Substitutions in a minibinder against ribosomal protein bL17

The target was bL17 from Thermotogota, a protein of the large ribosomal subunit.

Target sequence: MRHRVKKKKLNRPHSQRLALMRGLARELFEHGTIITTTAKAKAVKPFVESIITKAKKAALYAKEINERSNGDPEIQALRSKNVALRREINRHFNDRKLVKKICDEIAVNYIDRNGGYTRIIKVGRRRGDAAELSILQLVETKSEENVEN

Starting binder, 63 residues in two helices: NQAKEILRIFWNQHKHYYRLFKKARRSGSPKEAYYKYKADRYLDYFLDAREQERERERERARQ

The site on the target centred on strands bearing T33 and the hydrophobic I35, I121, V123 and I135. Around them lay the target's helical residues E27 and H31, the strand residue R119, and a basic loop of R125, R126 and R127.

All structures and binding effects described here were predicted by a model, and none was measured. Each trial altered the working design, meaning the best design up to that point, and was compared with it. Substitutions always refer to the binder.

1. F10->Y, in the first helix, was predicted to weaken binding greatly. The phenylalanine had rested against target I35, V123 and I135, whereas the tyrosine variant could not be placed reliably. Tyrosine adds only a hydroxyl, so the likely cost was burying a polar group among side chains that offer it no hydrogen bond.

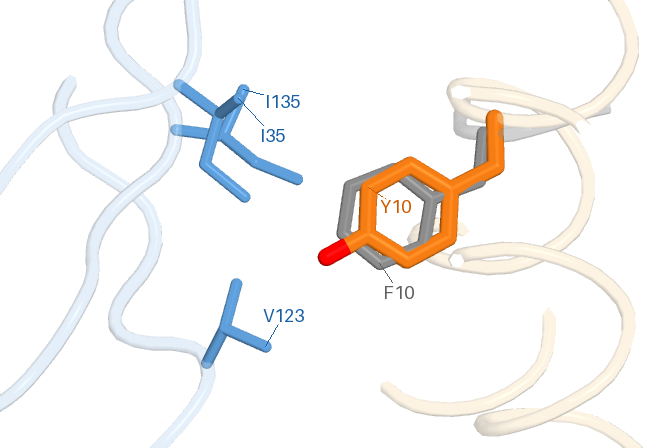
F10->Y is shown with the old side chain in gray, the new one in orange, and target I35, V123 and I135 in blue. The close-ups each come from a single predicted structure, whose polar contacts are dashed; a bond that most other predictions lack is treated as absent in the text.

2. F10->M outperformed the starting design in silico. Methionine kept the contacts with target I35 and V123 and gave up that with I135, while binder I6 gained a contact with target V123. A flexible, nonpolar chain may have fitted this patch more easily than either aromatic ring. M10 was carried forward.

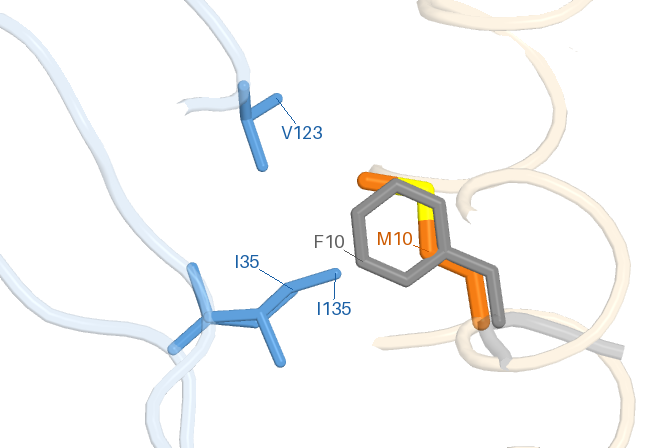
F10->M is shown with target I35, V123 and I135.

3. With K38->R and E51->R together in the second helix, predicted affinity was much lower. Binder K38 had formed a salt bridge with target E27, and binder E51 had no consistent partner. The variant had no dependable binding mode. Arginine preserves the charge at 38 but reverses it at 51, and the trial could not separate these effects.

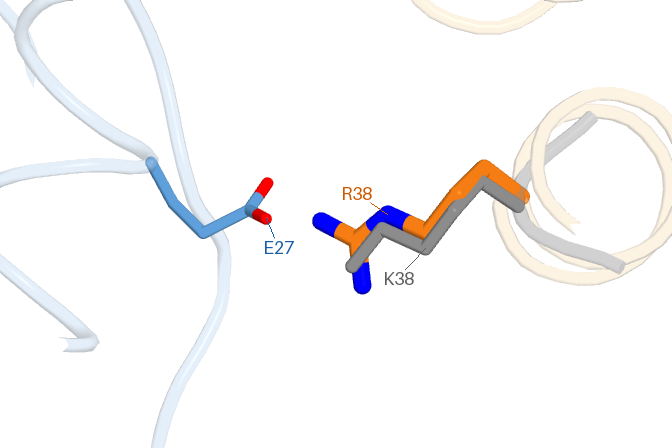
K38->R is shown beside target E27.

4. Y45->M, in the second helix, was far inferior by the score. Methionine lay against target I35 and R126, just as tyrosine had, so the contacts did not explain the loss. One possibility is that a flat aromatic ring supports an arginine better than a thin chain does.

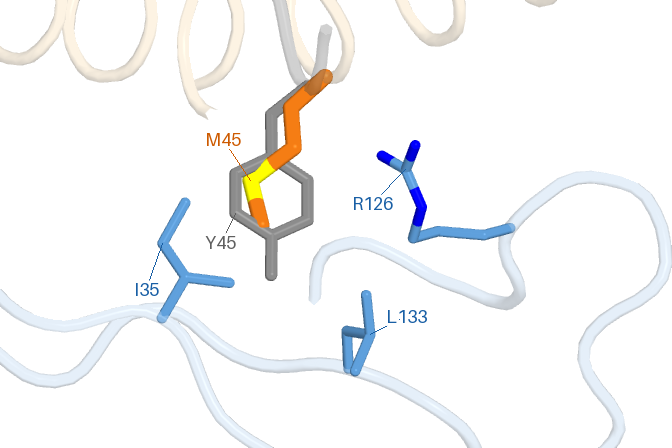
Y45->M is shown with target I35, R126 and L133.

5. D48->L, about a turn further along, was predicted to be severely damaging. The aspartate had only grazed target R126 and R127, yet with leucine the binder's placement became uncertain. A negative charge can attract a basic loop without close contact, and leucine would have forfeited that attraction.

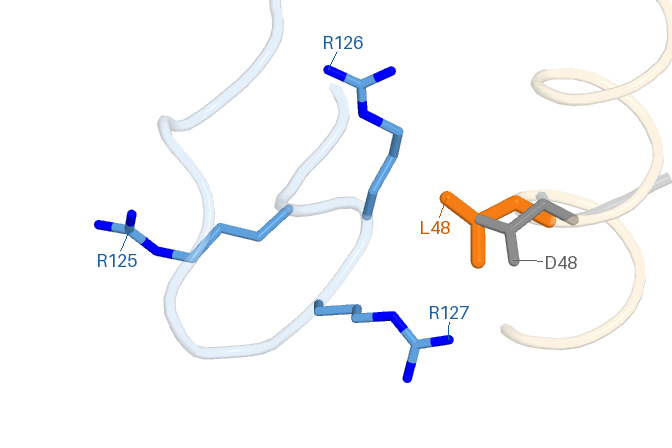
D48->L is shown near target R125, R126 and R127.

6. H16->Q, in the first helix, underperformed badly in silico. The histidine had made a hydrogen bond to target H31, and no convincing complex emerged with glutamine. Since glutamine can also form hydrogen bonds, the shape of the ring or the exact position of its nitrogens may have mattered.

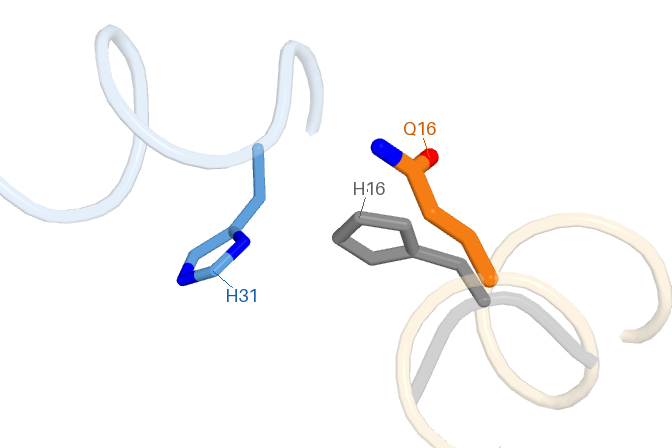
H16->Q is shown beside target H31.

7. Y45->A lowered predicted affinity. The tyrosine had lain against target I35 and R126, but the variant sat differently on the target, with the backbone of binder A45 hydrogen-bonded to target Q137. Removing the ring probably removed support for the original arrangement. The loss was smaller than with methionine, although the changed orientation complicated that comparison.

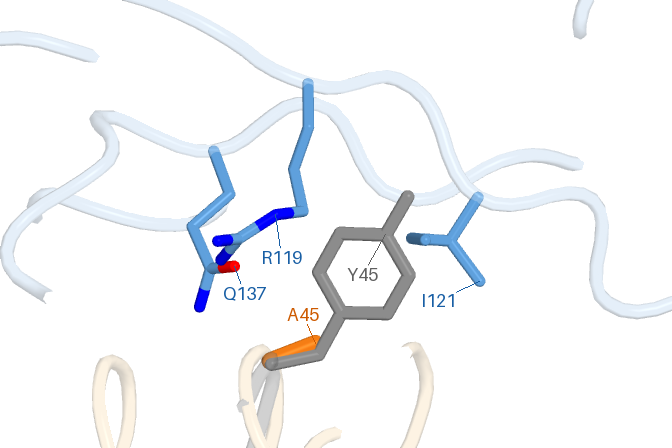
Y45->A is shown with target R119, I121 and Q137, with the old binder superimposed on the new pose.

8. The first-helix pair N12->E and H16->K was predicted to weaken binding sharply. Binder N12 had made no lasting contact, whereas binder H16 had hydrogen-bonded to target H31, and the variant found no well-defined position. Together with trial 6, this suggested a need for the histidine, though the new glutamate may also have contributed.

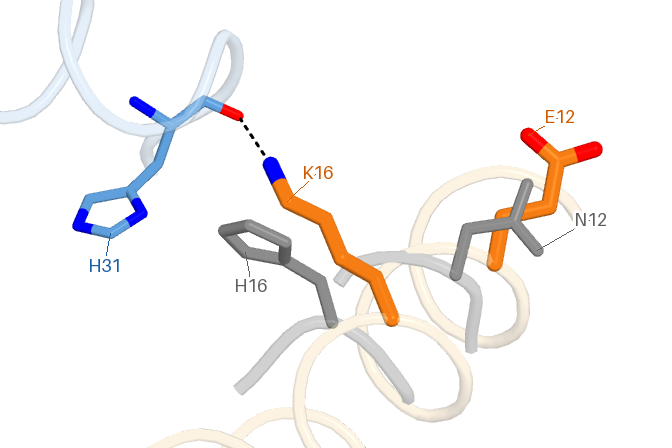
N12->E and H16->K are shown with target H31.

9. After I9->E, in the first helix, predicted affinity was far lower. The isoleucine had leaned on target I135, and the glutamate variant gave no trustworthy complex. Pressing a carboxylate against a hydrophobic side chain strips it of water with little compensation, which plausibly accounted for the result.

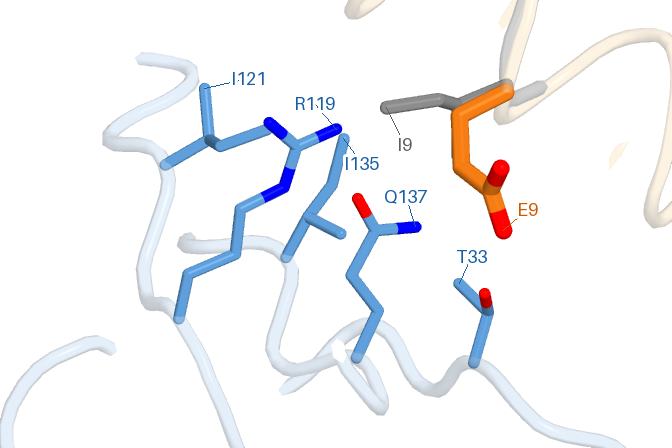
I9->E is shown with target T33, R119, I121, I135 and Q137, with the variant superimposed on the earlier design's pose.

10. Y42->W, in the second helix, was predicted to strengthen binding. Tyrosine had touched target I35 and hydrogen-bonded to its backbone. Tryptophan lost that bond but spread across target T33, I34 and I35. Elsewhere, binder I6 lost contact with target I135, and binder M10 with target I35. The broader coverage by the indole ring apparently outweighed these losses, and W42 joined M10 in the working design.

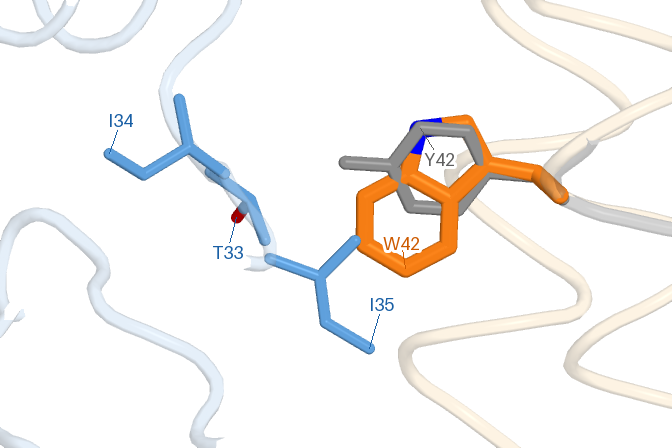
Y42->W is shown with target T33, I34 and I35.

11. Y17->K, in the first helix, was greatly inferior to the new working design by the score. Lysine still lay against target H31, as tyrosine had, but the hydrogen bond from binder H16 to that residue disappeared. The ring at 17 may have helped to align the two histidines in a way that a mobile, charged chain could not.

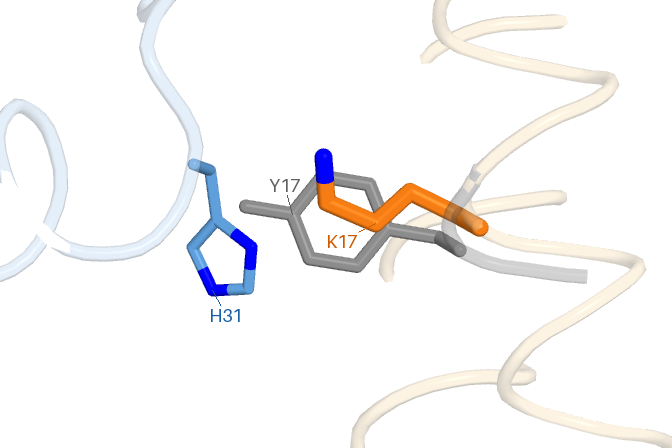
Y17->K is shown beside target H31.

12. I9->H underperformed by a wide margin in silico. Where isoleucine had met target I135, histidine left the binder without a reliable fit. Histidine is mostly uncharged at neutral pH, so the difficulty at this position probably extended beyond charge to polarity or shape.

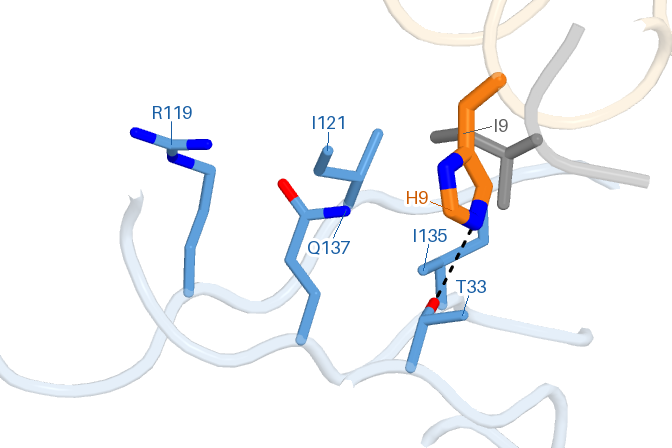
I9->H is shown with target T33, R119, I121, I135 and Q137.

13. Y34->H, in the second helix, was predicted to be tolerated, with essentially no change in standing. The tyrosine's hydrogen bond to target E27 was lost, and histidine made no persistent contact in its place. That bond seemed to contribute little, perhaps because water could replace it. The working design kept Y34.

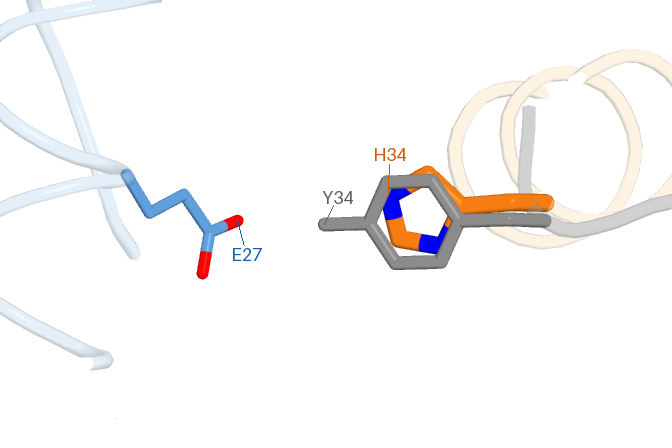
Y34->H is shown with target E27.

14. Combining Y45->W with Q52->W in the second helix was predicted to be highly damaging. Binder Y45 had contacted target I35 and R126, and binder Q52 had hydrogen-bonded to the backbone of target R125. No clear binding mode remained. Two bulky rings may have crowded the loop, but neither substitution was tested alone.

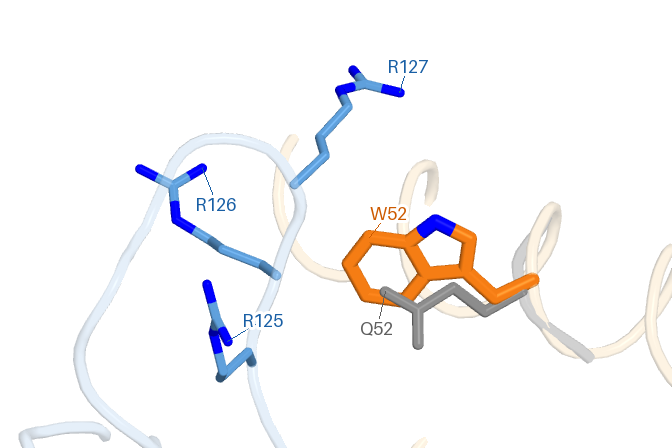
Q52->W is shown with target R125, R126 and R127, with the variant superimposed on the earlier design's pose.

15. I9->T with Y45->E, one in each helix, gave a much lower predicted affinity. The original side chains had rested on target I135 and on target I35 and R126, respectively, and the variant could not be positioned with any certainty. Both substitutions removed hydrophobic surface. Any attraction between glutamate and the basic loop was evidently too little to rescue the pair.

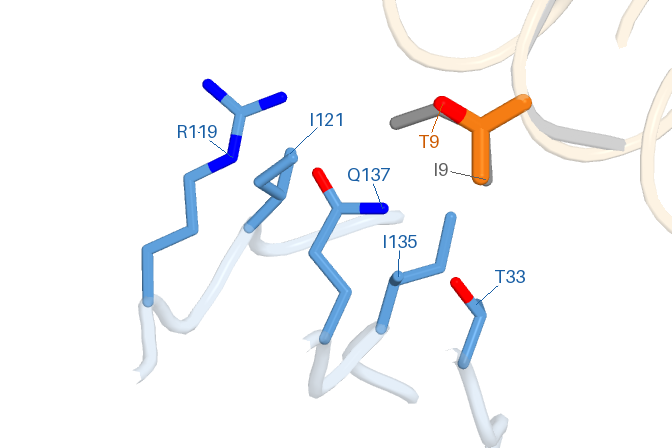
I9->T is shown with target T33, R119, I121, I135 and Q137, with the variant overlaid on the earlier design's pose.

16. E57->Q, near the end of the second helix, left predicted affinity about the same. Neither side chain engaged the target consistently, which fitted the indifference to losing this charge. The substitution was not carried forward.

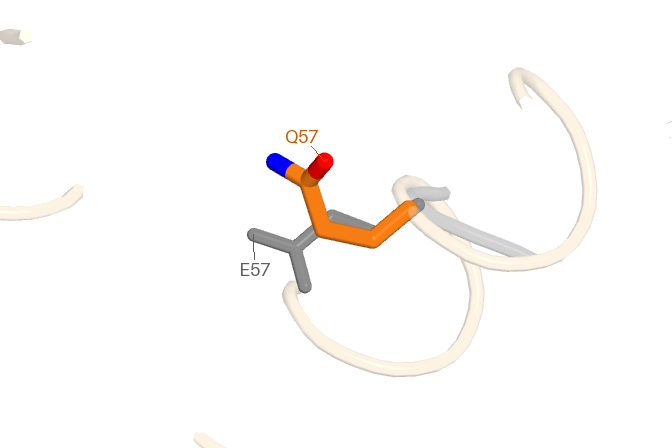
E57->Q is shown with no target residue near enough to be drawn.

17. Q13->M and Y17->F, made together in the first helix, were predicted to be advantageous. The partners stayed the same, with binder position 13 against target T33 and position 17 against target H31. Both substitutions removed polar groups while keeping similar bulk, which may have made these contacts cheaper to bury. Neither could be credited separately, and both entered the working design.

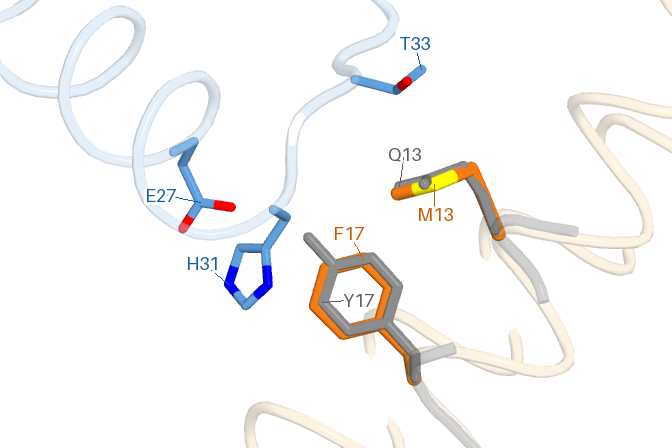
Q13->M and Y17->F are shown with target E27, H31 and T33.

18. I9->N was far inferior by the score. Isoleucine had sat against target I135, but asparagine only brushed target I121 and I135, and binder Q2 lost its contact with target I121. As with glutamate and histidine, a polar side chain appeared poorly suited to this hydrophobic surface, and I9 was retained.

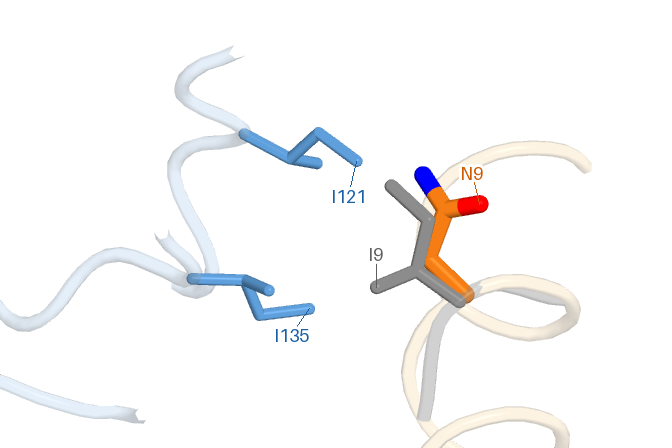
I9->N is shown with target I121 and I135, with the old binder superimposed on the new pose.

The best design overall was that of trial 17, which carried F10->M, Q13->M, Y17->F and Y42->W. It far outperformed the starting design in silico, and its interface was predicted with confidence.

Final sequence: NQAKEILRIMWNMHKHFYRLFKKARRSGSPKEAYYKYKADRWLDYFLDAREQERERERERARQ

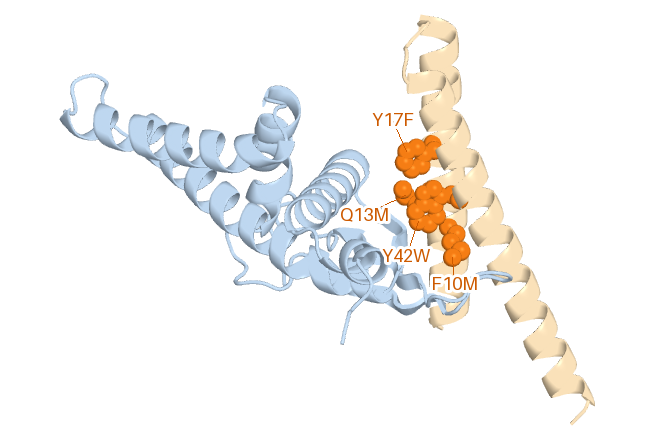
The final complex is shown with the target in pale blue, the binder in pale orange, and side chains that differ from the start as orange spheres.

Against this target, the predictions favored nonpolar coverage of the strands. The preferred binder residues were isoleucine at 9 against target I135, methionine at 10 against target V123, and tryptophan at 42 across target T33, I34 and I35. Near target H31, they favored a hydrogen-bonding histidine at binder position 16 and an aromatic ring at 17, with phenylalanine there and methionine at 13 the best combination tried. Toward the target's basic loop, they favored tyrosine at binder position 45 and aspartate at 48. In the final model, binder E5 and D44 also formed salt bridges with target R119 and R126, respectively, although neither was tested.

The predictions argued against polar residues at binder position 9, tyrosine at 10, lysine at 17, and the replacements tried for H16, Y45 and D48. They also disfavored K38->R paired with E51->R, and tryptophans at both 45 and 52. Binder positions 34 and 57 each accepted the one substitution tried, which suggested more freedom there than over the strands or beside target H31.